Designing a nanobody against fission yeast Cgi121

The target was Cgi121, a subunit of the EKC/KEOPS complex from Schizosaccharomyces pombe. The site was a mostly helical surface, with exposed hydrophobic side chains beside a cluster of charged ones and the N-terminal loop along one edge.

Target sequence: MILPLFPETQVHVFVYENVSNCAAIHEQLISQNPIYDYAFLDAATILYKKQVYSAIIRALEDRRDEQMKTKTIHSEVILSLSPKTEISSAFRQFSMTKKSKNIVVVKIDSKLTEEEEFERLDKLVEGNRVEFSDEELQKLIDFKVLKKNYKLDPSTLENPLASILSSIALRGYS

Starting nanobody: DVQLVESGGGLVQAGGSLRLSCAASGFTFSSYAMYWGRQAPGKGREWVSGISWRGGSTVYASSVKGRFTISRDNAKNTLYLQMNNLKPEDTALYYCAAGLFPYSTDEADYDYWGQGTQVTVSS

Here is the predicted structure of the unmutated complex.
């Protein structure tokens, strides 16, 4: 996918359910293995496609403006999902962990087609790919986690999208 | 009350310039992507330009690229459109809009709308 604001930046987003090897992936991420250069998110924290794309757009804007707080664009996506400025909090709240079961995987600056990138990623992730869609994400979300991460109350839980997107937009500026 | 109020329209000769402003109130301006659209007489609405919530990213319709510049001042809650080298086909009602998701050309993603300011370009 190409975002209109970043026409030279190819982005791919994949969703996997029933992932059996998150602990192994996590060890590779800690070791900074370049084959694992993706953003690995816990799907329990992701409800909307627009949530992911807003974080990607914010990370890309921060990179262009030399305002990144983390070392890679993929780690910057994880930070950009958070309403808070603290890097360690964002990673604890949104990153895939050893205990994650379902994941959202983001590749930025891909030189591959979606199919080619999927074939590479599928060698790393032991799970079942599903469509990146609001319908599939709703099946994988944990609403208790979503409520905690974005401090949603009963009134905002009826339409959480606006609250979530506002949080991503305002981080560091309110 | 959310308000978006455009100003700076008027009559200008072809080749001239105008600067439009959109003053915003009643919402957190810096959390919204902002847009300009236009509607020529007897025609449908046309998306013109968009700008990210922090102003670092801009996008333009091909018909105005290189001639128009969108900008914003979050401290003044104001959106701008600098229009240079104006042509008679630029004659339209120009309106601003706000949406939380940046860079949508789909008007269904916009939350707030201004009333518009008339720009008329004579030959």
């Amino acid at each position: 996918m190409i975002l209109p604001l970043f026409p030279e930046t190819q982005v791919h987003v994949f969703v996997y359910e029933n992932v059996s090897n998150c602990a192994a992936i996590h060890e590779q991420l800690i070791s900074q293995n370049p084959i694992y250069d993706y953003a690995f998110l816990d799907a329990a924290t992701i409800l909307y496609k627009k949530q992911v794309y807003s974080a990607i757009i914010r990370a890309l804007e921060d990179r262009r403006d030399e305002q990144m707080k983390t070392k890679t664009i993929h780690s910057e996506v994880i930070l950009s999902l958070s309403p808070k400025t603290e890097i360690s909090s964002a990673f604890r709240q949104f990153s895939m962990t050893k205990k994650s079961k379902n994941i959202v995987v983001v590749k930025i600056d891909s030189k591959l087609t979606e199919e080619e990138e999927f074939e590479r990623l599928d060698k790393l992730v032991e799970g079942n790919r599903v469509e990146f869609s609001d319908e599939e994400l709703q099946k994988l979300i944990d609403f208790k986690v979503l409520k905690k991460n974005y401090k949603l109350d009963p009134s905002t839980l009826e339409n959480p999208l606006a609250s979530i997107l506002s949080s991503i937009a305002l981080r560091g500026y309110s | 009350d959310v308000q978006l109020v455009e100003s700076g329209g008027g009559l200008v000769q072809a080749g001239g310039s105008l600067r439009l402003s959109c003053a915003a109130s009643g919402f957190t301006f810096s959390s919204y992507a902002m847009y300009w659209g236009r509607q020529a007489p007897g025609k449908g609405r046309e998306w013109v330009s968009g700008i990210s919530w922090r102003g670092g990213s801009t996008v333009y319709a091909s018909s105005v690229k290189g001639r128009f510049t969108i900008s914003r001042d979050n401290a003044k809650n104001t959106l701008y459109l600098q229009m240079n080298n104006l042509k008679p086909e630029d004659t339209a009602l120009y309106y601003c809009a706000a949406g939380l998701f940046p860079y949508s050309t789909d008007e269904a993603d916009y939350d707030y709308w201004g009333q518009g300011t008339q720009v008329t370009v004579s030959s």

All structures and binding outcomes here came from computation, and none was measured. Residues are numbered sequentially along each chain, without an antibody scheme, and belong to the nanobody unless marked as the target's.

At the start, T28 and S31 in CDR1 rested against target L170. In CDR2, W53 lay against target R58 and A169, V59 met target L5, and S52, R54, G56 and S57 made polar contacts among target E61, D62 and R64. CDR3 laid residues 100 to 103 over a surface including target L5, I57 and L165, while D109 paired with target K50. Each mutant was built on the running best and compared with it.

The first mutant, V59A/S104D, left predicted binding about the same. The shorter A59 only grazed target L5, and position 104 made no lasting contact as either serine or aspartate. Elsewhere, Y103 reached target M1 and D109 lost its salt bridge to target K50. Neither substitution was kept.

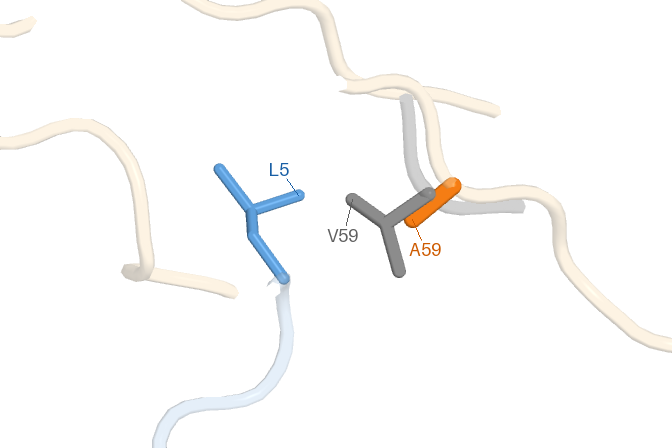
V59A is shown beside target L5, with the old side chain gray, the new one orange and the target blue. Throughout, dashed lines are the polar contacts of just the one model drawn; the text follows the consensus of the predictions, so the two can differ.

With S31V/V59A, the modelled interaction was essentially unchanged. Valine at 31 touched target S166 as well as L170, while A59 again drew back from target L5. A gain and a loss may have cancelled, or both may have mattered little. The starting design remained the running best.

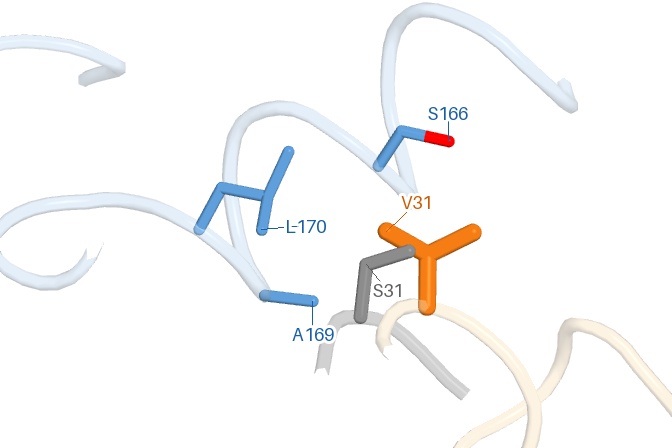
S31V is shown with target S166, A169 and L170.

S31A alone was predicted to bind more tightly and became the running best. Alanine kept the contact with target L170 and added target S166, although R54 lost its salt bridge to target E61. A small side chain with no hydroxyl to desolvate plausibly suited a spot next to leucine.

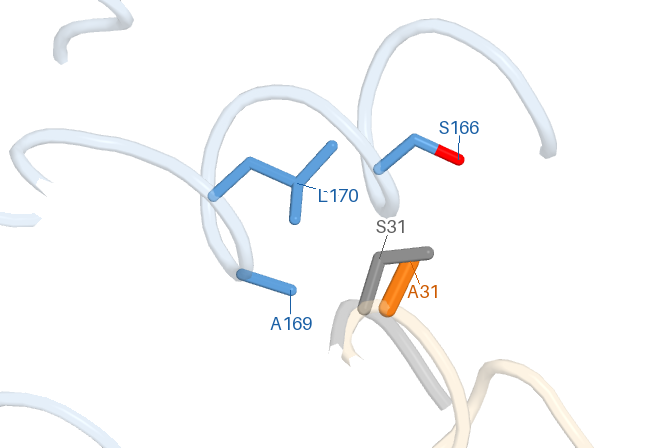
S31A appears beside target S166, A169 and L170.

A31S/V59A/S104Y was disfavored by the calculation. The new Y104 reached target L5, but Y103 lost its own contact there and A59 only brushed it. The restored S31 touched target S166 and L170 just as alanine had, so reaching S166 was probably not the whole of alanine's advantage.

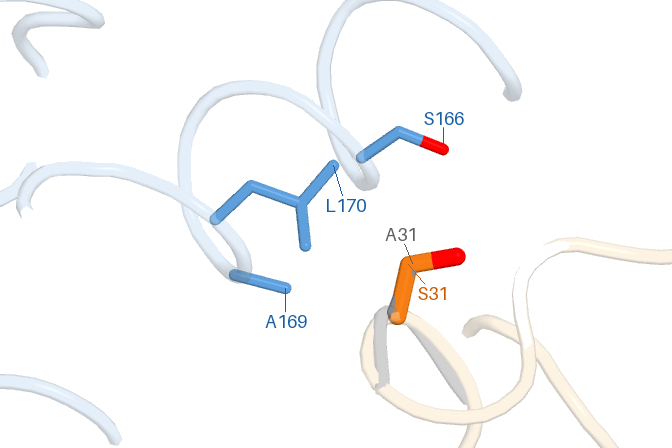
A31S is shown with target S166, A169 and L170.

For A31S/V59A/A108Y, the modelled interaction got weaker. Position 108 in CDR3 had no steady contact before or after, and A59 loosened against target L5. This mutant and the previous one both undid S31A, making that reversal a likely contributor, though the accompanying substitutions could have shared the cost. A31 stayed.

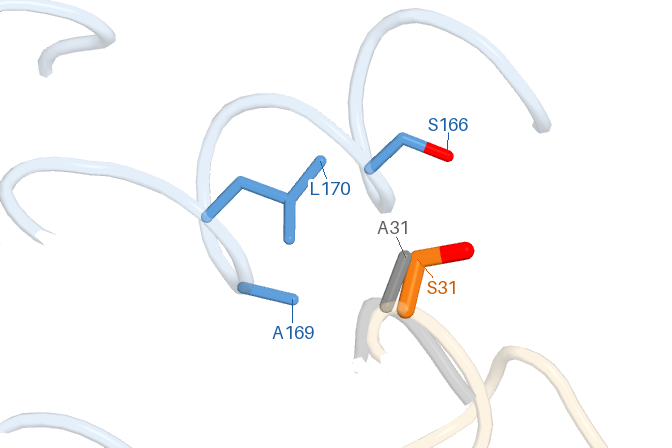
A31S in this mutant is drawn against target S166, A169 and L170.

S52T/G56S/V59L/T105P was favored by the calculation, and all four were carried forward. In the running best, S52 had only skimmed target E61; threonine hydrogen-bonded to it and, with an extra methyl group, also met target L5. S56 added a side-chain hydrogen bond to target R64 alongside the existing backbone one. The longer L59 spanned target P4 and L5, while P105 made no stable contact. R54 also gained salt bridges to target E61 and D62. A closer fit across CDR2 seemed the likely reason, with no single substitution isolated.

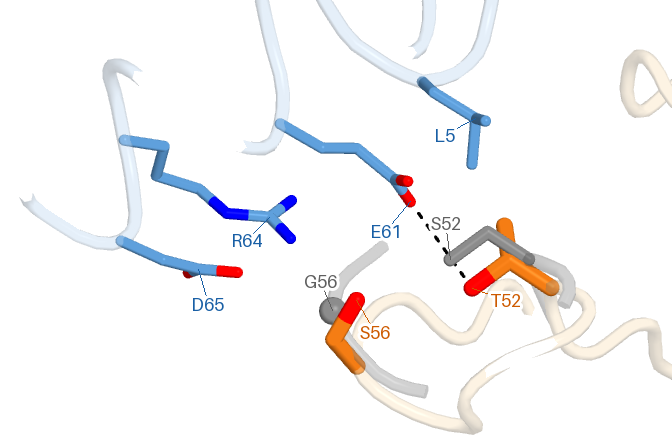
G56S and S52T are shown with target L5, E61, R64 and D65.

Next came G55S/S56R/Y103F/P105T/A108S, and the modelled interaction got stronger, giving a new running best. Arginine at 56 kept the backbone hydrogen bond to target R64, formed salt bridges with target D62 and D65, and hydrogen-bonded to target Q67 and the backbone of target E61. A long, positive side chain appeared to suit this acidic patch despite the like charge of target R64 nearby. F103 retained target L5 and, like the restored T105, touched target P4. S55 and S108 had no steady partners. R56 offered the most visible explanation, but it arrived with four other changes.

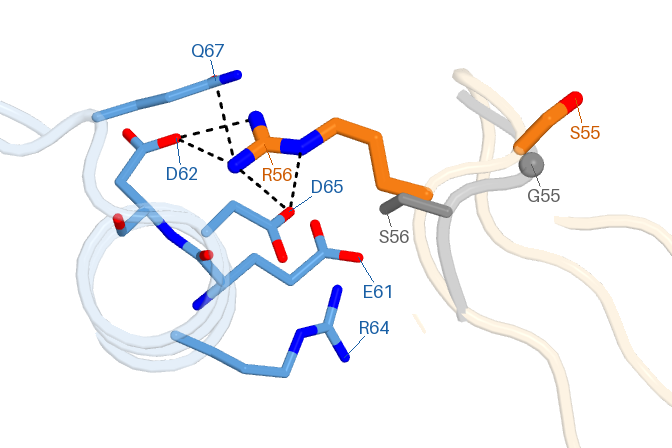
S56R and G55S are shown with target E61, D62, R64, D65 and Q67.

R56N/P102S was predicted to bind far more weakly. The shorter, neutral N56 hydrogen-bonded to target E61 but gave up the salt bridges and the reach to target Q67. Proline at 102 had lain against target S54 and I57, whereas serine kept only I57 and may have made CDR3 more flexible. Either substitution could have driven the drop.

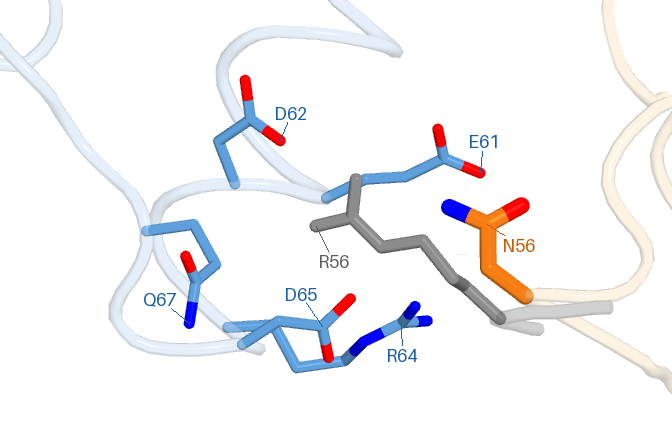
R56N appears among target E61, D62, R64, D65 and Q67.

A31I/P102N was strongly disfavored by the calculation. I31 touched target S166 in place of L170, and N102 kept target I57 but lost S54. As in the previous mutant, T52 lost its hydrogen bond to target E61 and W53 came away from target R58. That shared pattern suggested that P102 helped seat the whole interface, although it was never replaced alone.

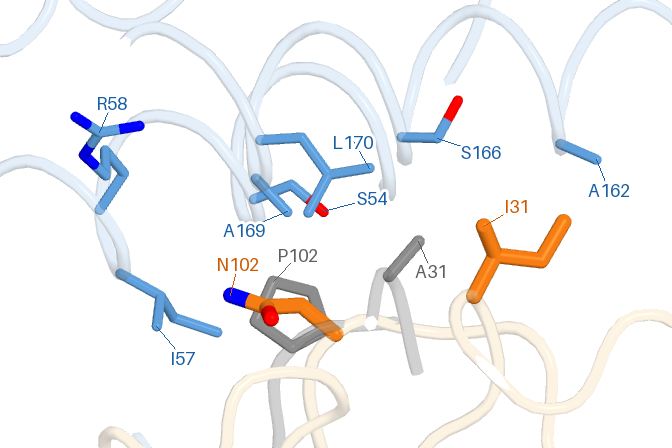
P102N and A31I are shown with target S54, I57, R58, A162, S166, A169 and L170.

G50A/S55G, both in CDR2, was predicted to bind more tightly and took over as the running best. Neither position had a lasting partner on the target before or after. Elsewhere, A31 regained target S166 and the S57 backbone bonded to target E61, while F101 lost target I57 and T105 lost target P4. These contacts did not clearly explain the gain, which may have reflected the shape of CDR2.

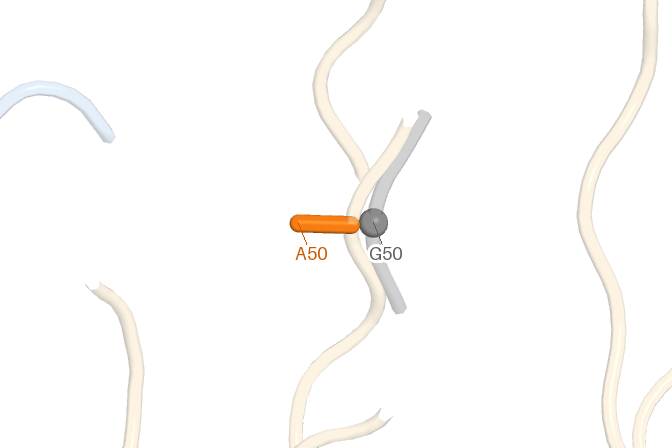
G50A is shown with no target residue close enough to draw.

With T28L/A31Y, the modelled interaction got much weaker. L28 lost the contact that threonine had made with target L170. Y31 still touched target S166 and L170, but W53 left target R58 and R54 lost its hydrogen bond to the backbone of target A169. Extra bulk in CDR1 may have shifted the neighboring loop.

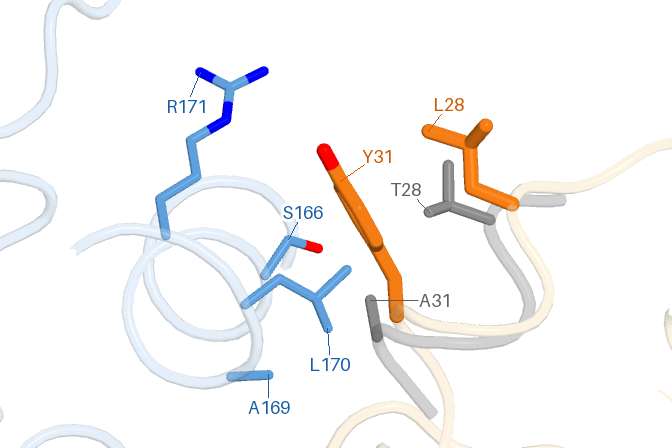
A31Y and T28L are shown with target S166, A169, L170 and R171.

S57T/L100I/E107F was slightly favored by the calculation, and this set was kept. T57 preserved serine's contact with target L5 and its side-chain hydrogen bonds to target E61 and R64, though not the backbone bond. I100 added target S166 to leucine's contacts with target A162 and L165, while position 107 remained without a steady partner. F101 also settled against target I57 and L165, and R56 gained a salt bridge to target E61. Snugger CDR3 packing could have contributed to the small gain.

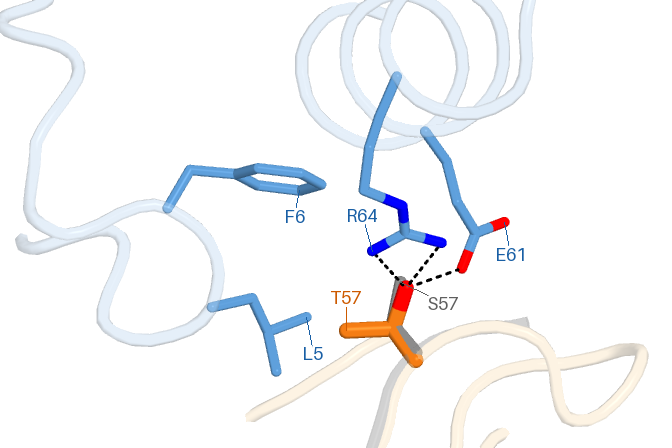
S57T is shown with target L5, F6, E61 and R64.

R54V/R56T/T57W was predicted to bind far more weakly, and the calculation could not place it reliably on the target, so its new contacts were uncertain. In the running best, R54 had engaged target Y173 and the backbone of target A169, R56 had paired with target E61, D62 and D65, and T57 had hydrogen-bonded to target E61 and R64. Removing two positive charges near an acidic patch while swapping a small hydroxyl side chain for a bulky indole probably spoiled the fit of CDR2, though the three effects could not be separated.

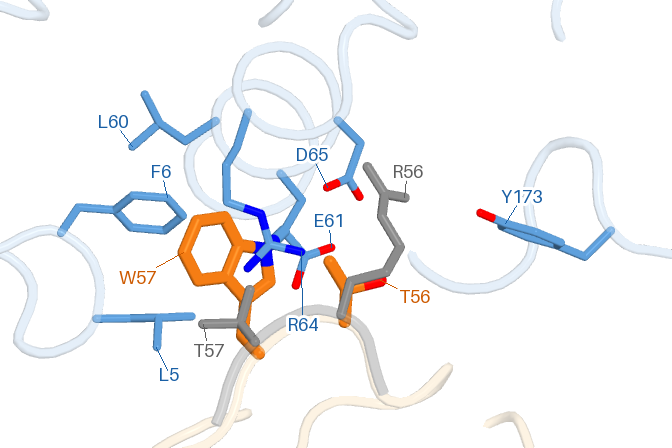
R56T and T57W are shown with target L5, F6, L60, E61, R64, D65 and Y173.

S30N made no appreciable difference to predicted binding and was set aside. Asparagine sat more fully against target L170 than serine had, while R56 eased away from target E61 and R64. The closer CDR1 contact brought no evident net benefit.

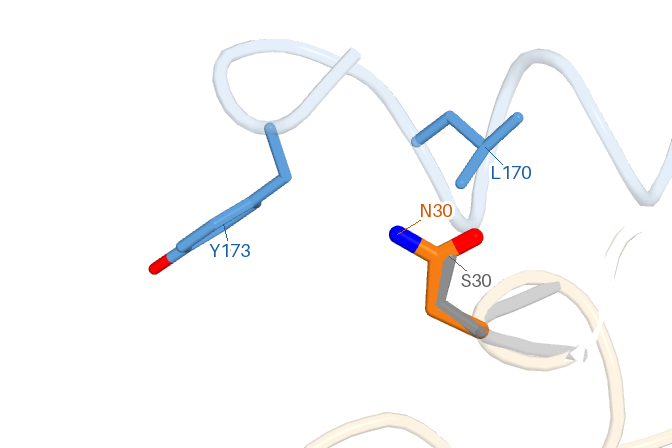
S30N appears beside target L170 and Y173.

A50G/D111E was neither favored nor disfavored by the calculation. Position 50 in CDR2 and position 111 in CDR3 lacked steady partners throughout. T52 gained packing against target E61 and F101 lost target I57, and the running best stayed as it was.

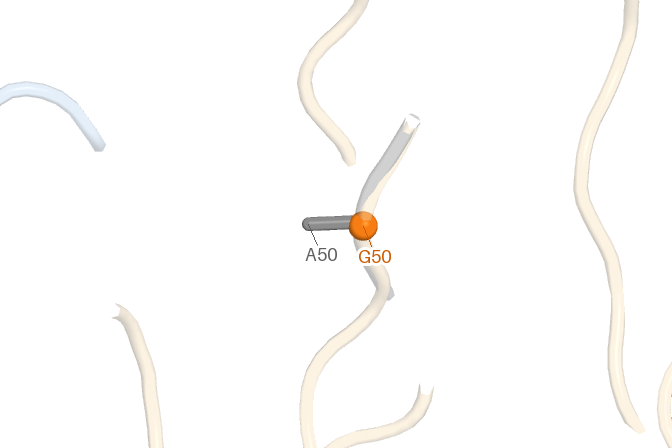
A50G in the double mutant is shown with no target residue near enough to draw.

With A50G alone, the modelled interaction stayed about level, and A50 was retained. Neither alanine nor glycine held a contact with the target, and R56 lost its salt bridge to target E61 at no clear cost. Since the methyl group mattered so little here, the earlier gain from G50A/S55G may have owed more to the glycine at 55, although the background had since changed.

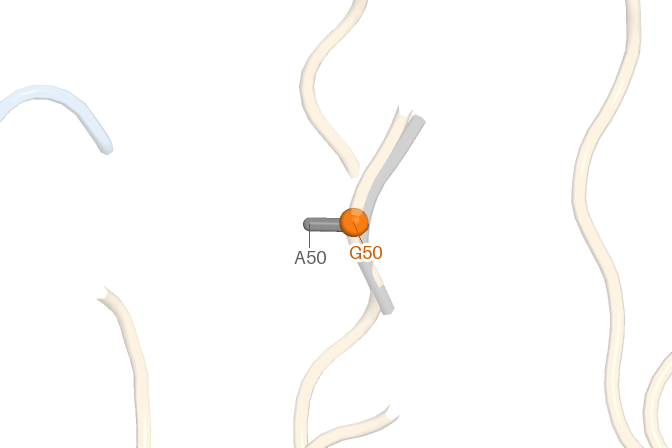
A50G is shown by itself, with no target residue within drawing distance.

T57S left predicted binding much as it was and was not kept. Serine met target L5 and hydrogen-bonded to target E61 and R64 just as threonine had. The shared hydroxyl seemed to matter more than threonine's methyl group.

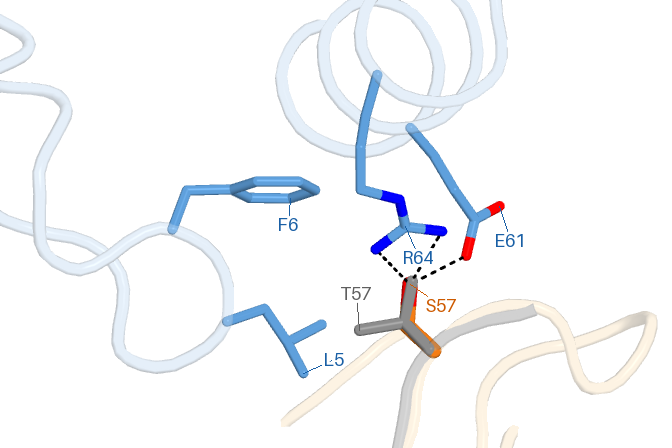
T57S appears with target L5, F6, E61 and R64.

S30N/T57S was predicted to bind slightly more tightly and became the running best. N30 only brushed target L170 and Y173, while S57 kept threonine's contacts and added a backbone hydrogen bond to target E61. That bond may have helped, but each substitution had been neutral alone, and the contacts did not make clear why the pair did better.

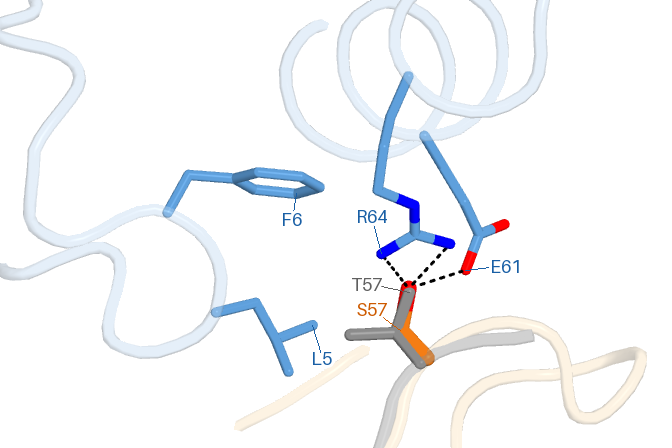
T57S in the double mutant is drawn beside target L5, F6, E61 and R64.

That mutant was the best design overall. It differed from the start by S30N/S31A/G50A/S52T/G56R/V59L/L100I/Y103F/E107F/A108S and was predicted to bind far more tightly, with a confidently modelled interface.

Final nanobody: DVQLVESGGGLVQAGGSLRLSCAASGFTFNAYAMYWGRQAPGKGREWVSAITWRGRSTLYASSVKGRFTISRDNAKNTLYLQMNNLKPEDTALYYCAAGIFPFSTDFSDYDYWGQGTQVTVSS

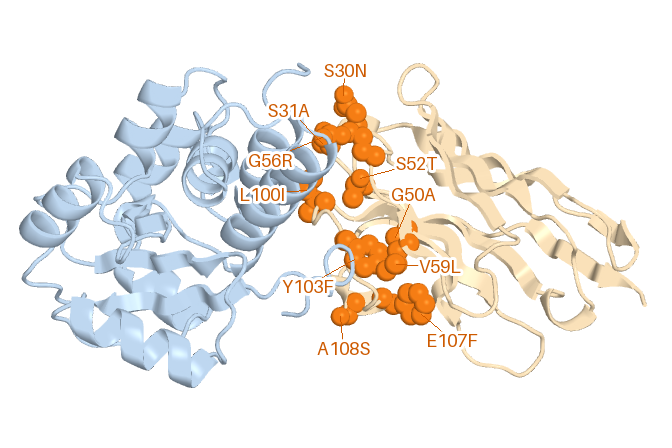
The whole final complex is shown with the target pale blue, the nanobody pale orange and the side chains that differ from the start as orange spheres.

Taken together, the predictions favored a polar, positively charged CDR2 over the target's acidic patch. A long arginine at 56 reached target E61, D62, D65 and Q67, and small hydroxyl side chains at 52 and 57 hydrogen-bonded to target E61, with serine and threonine about equal at 57. W53 and R54 held the neighboring surface around target R58, A169 and Y173.

Around that center, the predictions favored nonpolar side chains: a small alanine at 31 against target S166 and L170, L59 and F103 along the target's N-terminal loop, and I100, F101 and P102 across the helices bearing target I57 and L165. D109 added a salt bridge to target K50.

The most strongly disfavored mutants replaced P102 with a polar residue, put bulky side chains at 28 and 31, or removed the arginine at 56, in one case along with R54 and the hydroxyl at 57. Those changes always came with others, so their individual costs remained uncertain, but they were the ones the predictions suggested avoiding.